# Shaping a minibinder for a Nymphadoravirus DNA binding protein

The binder covers a surface of strands and neighbouring helices, rich in charged side chains, on a DNA binding protein from an unclassified Nymphadoravirus. The target may be one domain of that protein, and the binder has 84 residues.

Target sequence: MATKHHTDTTGLDDLDPNVTPARDATNFRRIVAARTAIAEGETELREAVKAAREAGDSWTVIAAALDTTRQAAYQRFGRSNQIEFQIESDSDADEEAVRNMVESRAREHAESAGVTTWKIDRIRSVKLDSGQREHRVRMTLTSER

Starting binder: MEWFESEEEVRRYFFRAAREIKQAARELARRASGRERRRIRAILADLYFLQLDFPSSGSSPFNYLDRLDFLWESLREEYQALAA

This is the structural model for those sequences.
């Protein structure tokens, strides 16, 4: 009689309950539930801030409700549909080359976010003392709803 | 596109823009009262500390322009509220 050795050639046995017996999952489920509750709270908070801005509330008022500074409130919520990113290029890149690089990177960000409608809001470019050019880009993603 | 040829050019732009914000905020504060004036004074205080923090080592000069843009937007909100 031969005992068959099970070899994990895929690295997925820890994710298969037919191979790896279930542990007591009470703490695992509690962690998942807590993470879910936090995510739901974050969603509601973002919706409440959005509604406050649409109603004309200033960032000062919103920051008071959040018990934080105006800058922190704006940083966390004022750019929720915006991405900022940075690229570098040689000092001899011209504006057209930079726009093409920015457009390509912006498309990648939009694809990663699953968004098809987006716009580049601003490009700031500076020649650094190092001889490289630094480009800071802000883009807006528009959710289809 | 904002195209700067040196870090010094960014610095000059920053301080020129800061002066414009300060002048606009002071003018608006004369027209405002109570809660609105306090909010405008808070913008001026934030601008003061932002200028003292510039040029901190280790930060991109664009981080300071971004913070300055926020102060402009804050002031614009106060202007719109008073104009209504």
């Amino acid at each position: 009689m031969a005992t068959k050795h099970h070899t994990d050639t895929t690295g997925l046995d820890d994710l298969d309950p037919n191979v790896t017996p279930a542990r007591d999952a009470t703490n695992f489920r509690r962690i998942v539930a807590a993470r879910t509750a936090i995510a739901e709270g974050e969603t509601e908070l973002r919706e409440a801030v959005k509604a406050a801005r649409e109603a004309g509330d200033s960032w000062t008022v919103i920051a008071a409700a959040l018990d934080t500074t105006r800058q922190a409130a704006y940083q966390r919520f004022g750019r929720s549909n915006q991405i900022e990113f940075q690229i570098e290029s040689d000092s001899d890149a011209d504006e057209e080359a930079v726009r093409n690089m920015v457009e390509s990177r912006a498309r990648e960000h939009a694809e990663s976010a699953g968004v098809t409608t987006w716009k580049i809001d601003r490009i700031r470019s500076v020649k650094l003392d190092s001889g490289q050019r630094e480009h800071r880009v802000r883009m807006t993603l528009t959710s289809e709803r | 596109m904002e195209w700067f040829e040196s870090e010094e050019e960014v610095r000059r732009y920053f301080f020129r823009a800061a002066r414009e914000i300060k002048q606009a905020a002071r003018e608006l504060a004369r027209r405002a009262s109570g809660r609105e004036r306090r909010r405008i004074r808070a913008i001026l205080a934030d601008l003061y500390f932002l200028q003292l923090d510039f040029p901190s080592s280790g930060s991109s000069p664009f981080n300071y322009l971004d913070r300055l843009d926020f102060l402009w937007e804050s002031l614009r909100e106060e202007y719109q509220a008073l104009a209504a």

All structures and binding effects here are computed rather than measured, and could be mistaken. Each variant is compared with the baseline, the best design so far. Residues belong to the binder unless marked as the target's.

## E7→S + I43→M

Problem: Is E7→S + I43→M predicted to strengthen the binder's hold?

Solution: No, predicted binding stays roughly level. E7, in the first helix, rests against target L128 and hydrogen-bonds to the backbone of target D129. Serine loses both contacts but removes a nearby like charge, perhaps an even trade. M43 makes no lasting contact. The baseline stands.

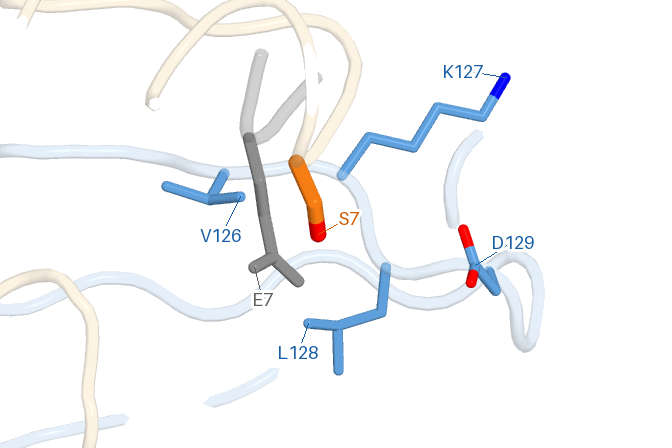
E7→S beside target L128 and D129, with the old side chain gray, the new orange and target residues blue. Only one of the repeated predictions is pictured each time, with dashes for its possible hydrogen bonds; the text counts only contacts that most of the models share.

## F62→L + S74→L

Problem: Should F62→L + S74→L favour binding or disfavour it?

Solution: The prediction favours it. In the third helix, L62 keeps phenylalanine's contacts with target R124, S125, V126, E134 and R136. L74 reaches target W59, where serine had no stable partner. Added hydrophobic contact may help, though neither mutation is tested alone. Both enter the baseline.

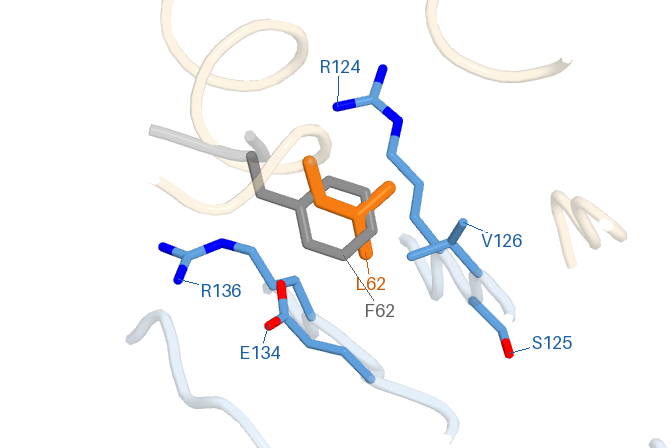
F62→L among target R124, V126, E134 and R136.

## M1→Y + E2→R

Problem: Would M1→Y + E2→R be expected to outcompete the baseline?

Solution: No, it would plausibly lose. Y1 keeps methionine's contacts and adds a hydrogen bond to target S125. R2 still pairs its backbone with the target strand but forfeits the salt bridge to target R124, a likely cost. Neither is kept.

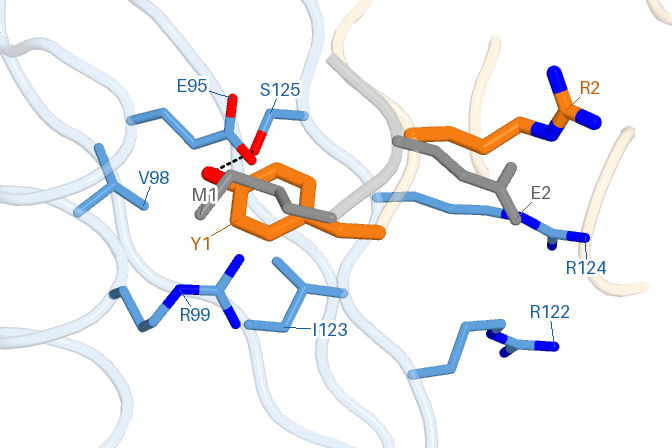
M1→Y + E2→R near target E95, I123, R124 and S125.

## L65→K + L74→V

Problem: Does L65→K + L74→V tighten the modelled grip?

Solution: No, predicted binding gets much weaker. L65 lies against target R124, and lysine turns that contact into a meeting of positive charges. The shorter V74 no longer reaches target W59. Both may hurt, and the baseline stands.

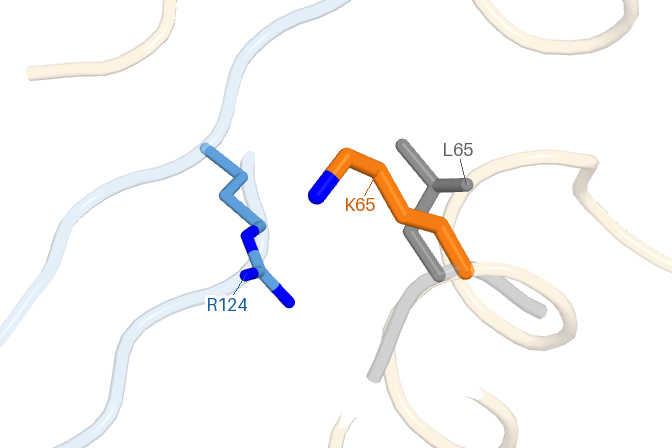
L65→K beside target R124, with the old binder laid onto the new pose.

## W3→E + F70→L

Problem: Is W3→E + F70→L computed to favour binding or disfavour it?

Solution: It disfavours predicted binding. W3, on the binder's strand, spreads across target D94, E95, V98, S125 and R133. Glutamate abandons that coverage and brings negative charge near target E95, probably a poor exchange. L70 shifts toward target Q75 and R79. Both are dropped.

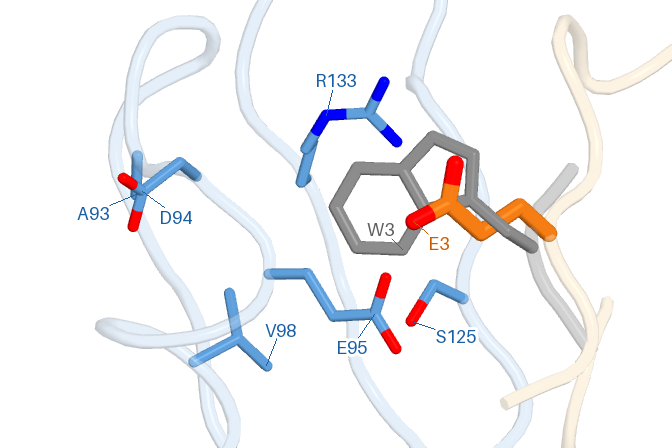
W3→E near target D94, E95, V98 and R133.

## E7→S + E77→A

Problem: Would E7→S + E77→A be predicted to beat the baseline?

Solution: No, it would plausibly lose. S7 again gives up the bond to target D129, alanine removes E77's salt bridge to target R53 and hydrogen bond to target W59, and the pose moves. E7→S was tolerated earlier, so suspicion falls on A77, though the baseline has changed since. Neither is kept.

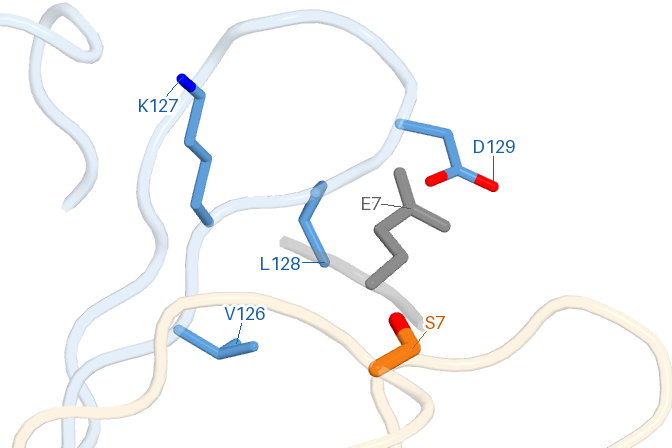
E7→S beside target V126, K127, L128 and D129.

## S60→G + P61→L

Problem: Is S60→G + P61→L expected to strengthen binding?

Solution: No, predicted binding hardly moves. G60, in the loop before the third helix, still hydrogen-bonds to target E134, using its backbone. L61 loses proline's contact with target L128, while S59 gains a bond to target E134, possibly compensating. The baseline stands.

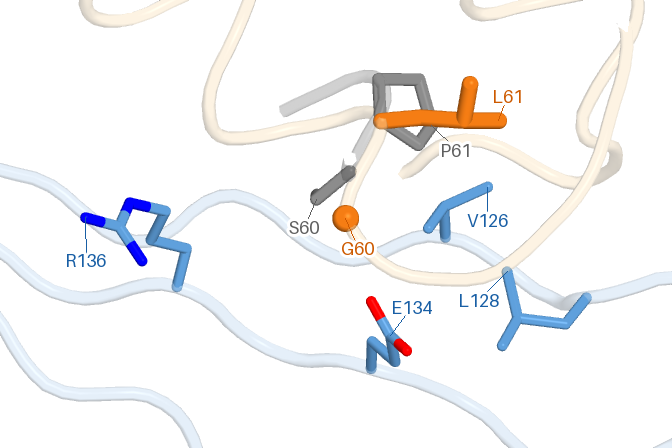
S60→G + P61→L near target L128 and E134.

## M1→Y + W3→I

Problem: Should M1→Y + W3→I favour binding or disfavour it?

Solution: The prediction disfavours it. Y1 again bonds to target S125, but I3 only grazes that residue and loses tryptophan's other partners. Hydrophobicity without a broad ring seems insufficient, although Y1 may share the blame. Both are dropped.

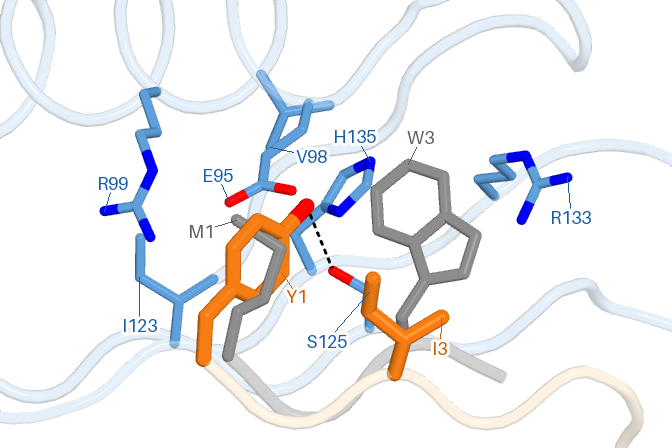
M1→Y + W3→I near target E95, V98, S125 and R133.

## M1→V + L62→E

Problem: Would M1→V + L62→E outcompete the baseline in the prediction?

Solution: No, it would plausibly lose by a wide margin. V1 retains methionine's partners. E62 loses target R124 and S125 and sits near the negative target E134. Charge at a site that accepts phenylalanine or leucine is the likelier culprit. Neither is kept.

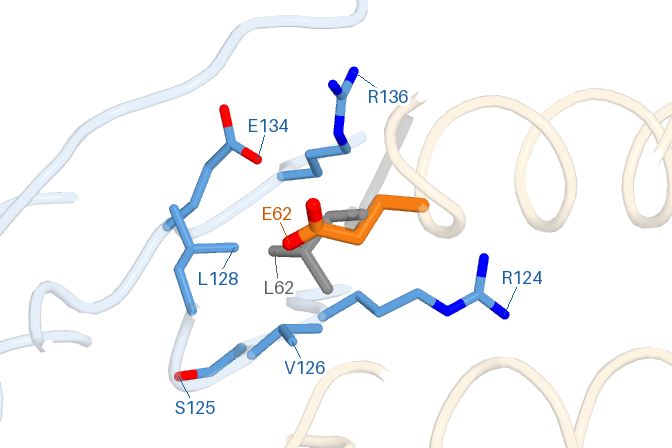
L62→E among target R124, V126, E134 and R136.

## I43→L + D66→E

Problem: Does I43→L + D66→E strengthen the predicted hold?

Solution: No, it stays about the same. D66, in the third helix, forms salt bridges with target R122, R124 and R136 but lies near the like-charged target E84. E66 keeps the R136 bridge and that unfavourable neighbour, suggesting the lost bridges matter little. L43 has no lasting partner. The baseline stands.

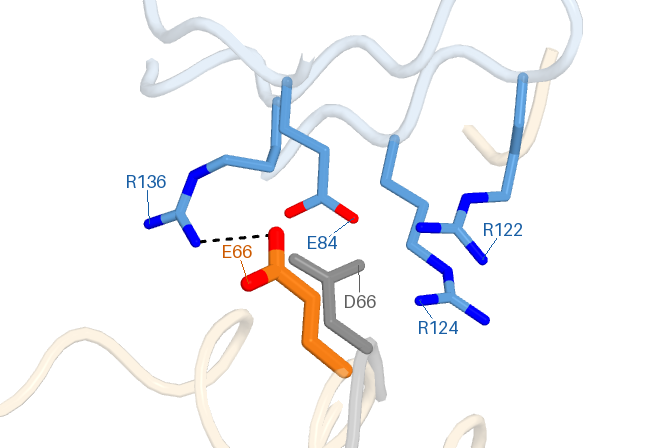
D66→E among target E84, R122, R124 and R136.

## E2→M + S6→L

Problem: Is E2→M + S6→L predicted to favour binding or disfavour it?

Solution: It strongly disfavours predicted binding. Methionine cannot form E2's salt bridge to target R124, and leucine adds bulk to a loop that skims target V126 and K127. No reliable bound arrangement emerges, so contacts cannot settle the cause. Both are dropped.

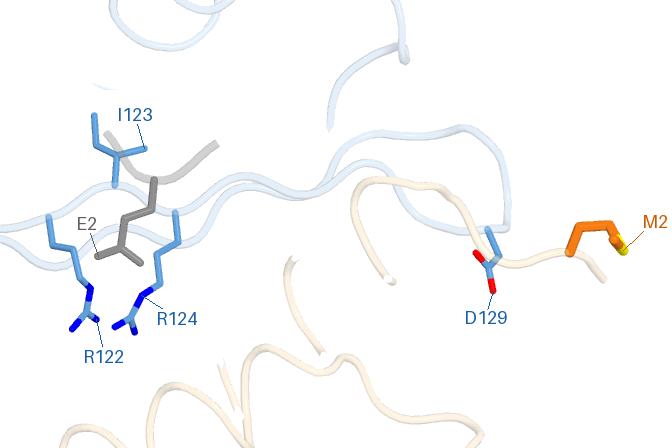
E2→M near target R122, I123 and R124, with the variant laid onto the earlier design's pose.

## R39→Q + E73→L

Problem: Would R39→Q + E73→L be expected to outcompete the baseline?

Solution: Plausibly not; they look evenly matched. In the second helix, Q39 touches target T60 instead of target S58. L73 stays against target Y74 but loses the hydrogen bond to it and the salt bridge to target R138, which appear dispensable. The baseline stands.

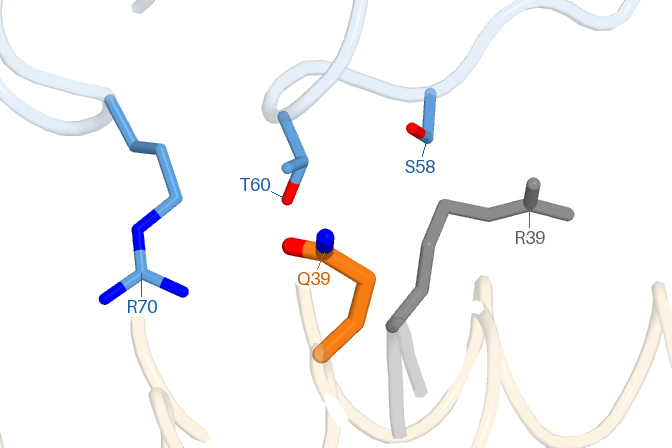
R39→Q near target S58, T60 and R70.

## N63→L + D66→S

Problem: Is N63→L + D66→S predicted to strengthen binding?

Solution: Yes, predicted binding strengthens. Neutral S66 gives up aspartate's salt bridges and hydrogen-bonds to target E84 and R136. Relief of repulsion from target E84 would fit, since E66 kept the charge and brought no gain. L63, like asparagine, only brushes target R136, but its contribution cannot be separated. Both join the baseline.

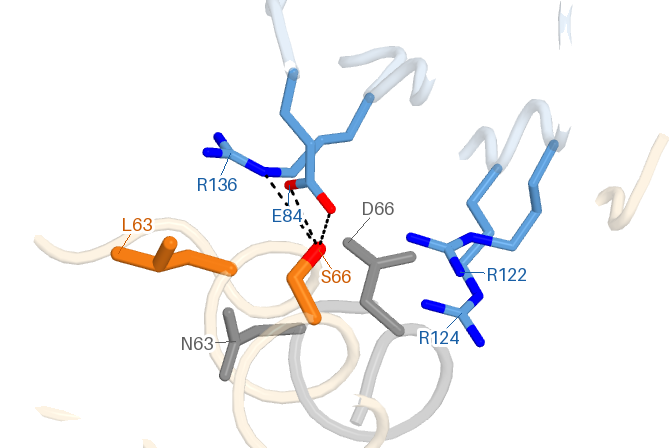
N63→L + D66→S near target E84, R122, R124 and R136.

## R26→E + Y64→F

Problem: Should R26→E + Y64→F favour binding or disfavour it?

Solution: Neither, the prediction suggests. These helical positions make no sustained target contact before or after, which probably explains why reversing a charge and removing a hydroxyl matter so little. The baseline stands.

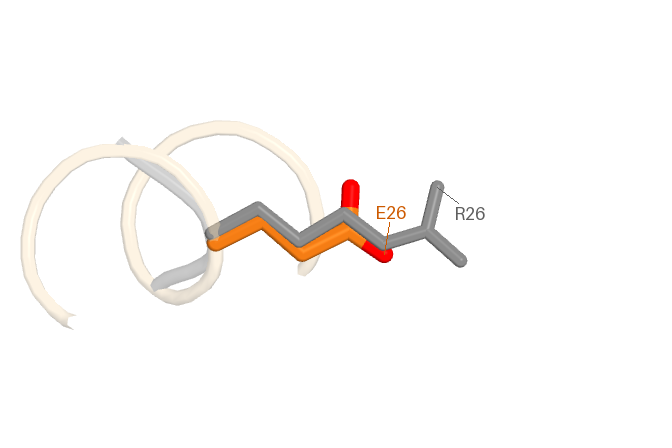
R26→E with no target residue close enough to draw, the old binder laid onto the new pose.

## M1→K + E7→H

Problem: Would M1→K + E7→H be predicted to beat the baseline?

Solution: No, it would plausibly lose. K1 leaves methionine's site against target E95, V98, R99 and I123, and H7 loses target L128 and D129. E2 also loses its backbone bond to target I123 and its salt bridge, suggesting a fraying strand. Neither is kept.

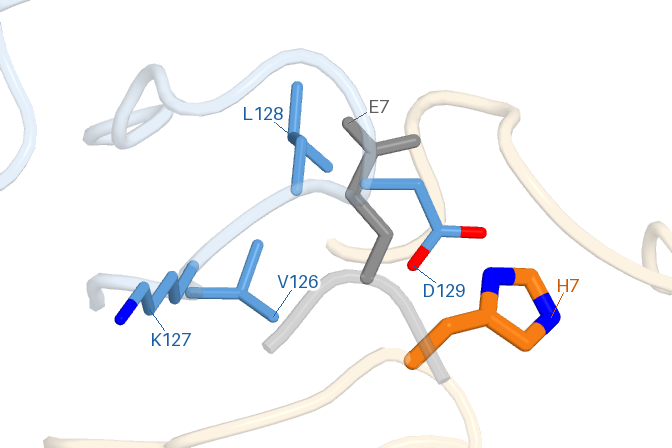
E7→H beside target V126, K127, L128 and D129.

## E36→T + A81→E

Problem: Does E36→T + A81→E tighten the modelled grip?

Solution: No, predicted binding stays roughly level. Position 36 remains out of contact. E81, unlike alanine, hydrogen-bonds to target S58 and T60 and forms a salt bridge with target R70. These new contacts leave the lack of gain unexplained. The baseline stands.

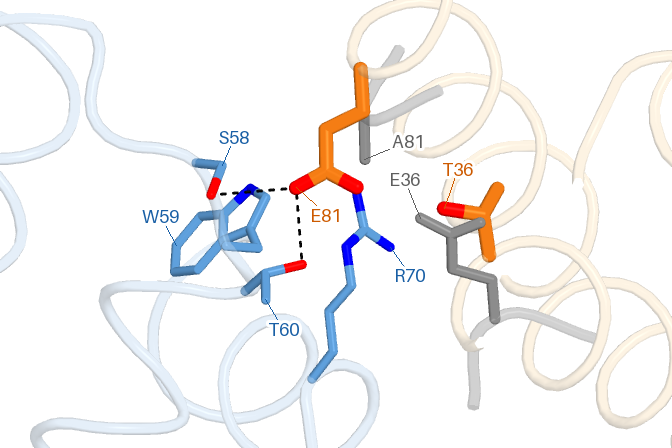
E36→T + A81→E near target S58, T60 and R70.

## R35→E + R39→N

Problem: Is R35→E + R39→N computed to favour binding or disfavour it?

Solution: Neither, it seems. The previously unengaged position 35 gains a salt bridge and hydrogen bond to target R70, while position 39 moves from grazing that arginine to touching target Q71. Solvent exposure may make such contacts worth little. The baseline stands.

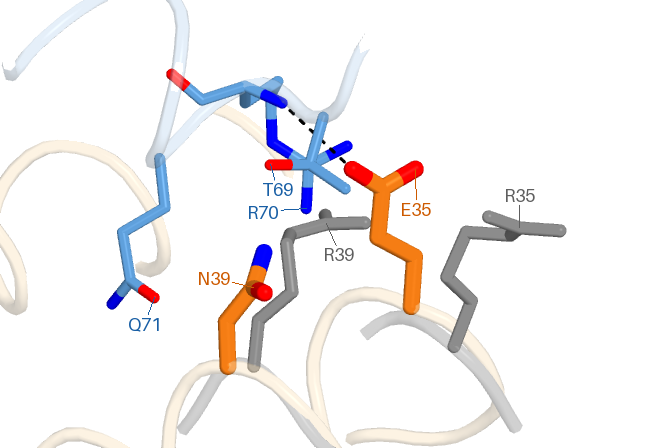
R35→E + R39→N near target T69, R70 and Q71.

## What this target wants

The best design carries F62→L + N63→L + D66→S + S74→L. It is predicted to bind far better than the start, with a confidently modelled interface.

Final binder: MEWFESEEEVRRYFFRAAREIKQAARELARRASGRERRRIRAILADLYFLQLDFPSSGSSPLLYLSRLDFLWELLREEYQALAA

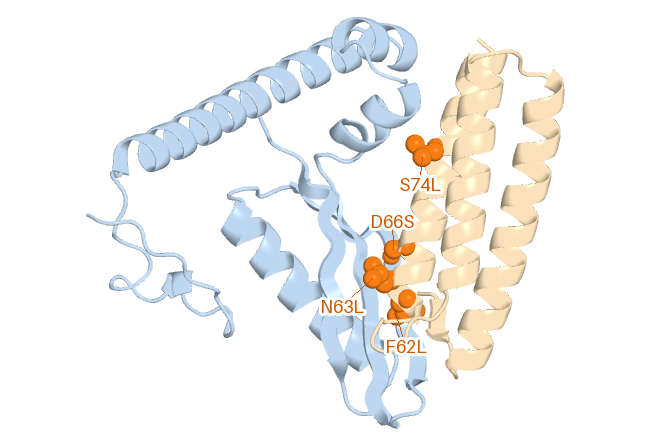
The final complex, target pale blue and binder pale orange, with side chains that differ from the start as orange spheres.

Because mutations come in pairs, each preference is an inference. The predictions favour keeping the binder's strand paired, through E2 and F4, with target I123, S125 and K127. They favour methionine at 1 against target V98 and I123, an acid at 2 facing target R124, and tryptophan's broad ring at 3.

In the third helix, they favour hydrophobic side chains at 62 and 65, over target V126 and R124 respectively, and a small neutral hydrogen-bonder at 66 between target E84 and R136, accompanied by L63. Leucine suits 74 and glutamate suits 77, both ending up against target Y74.

The predictions argue against shrinking W3, introducing lysine at 1 or 65, placing an acid at 62, or removing the acid at 2. Extra salt bridges to target R70 bring no predicted gain.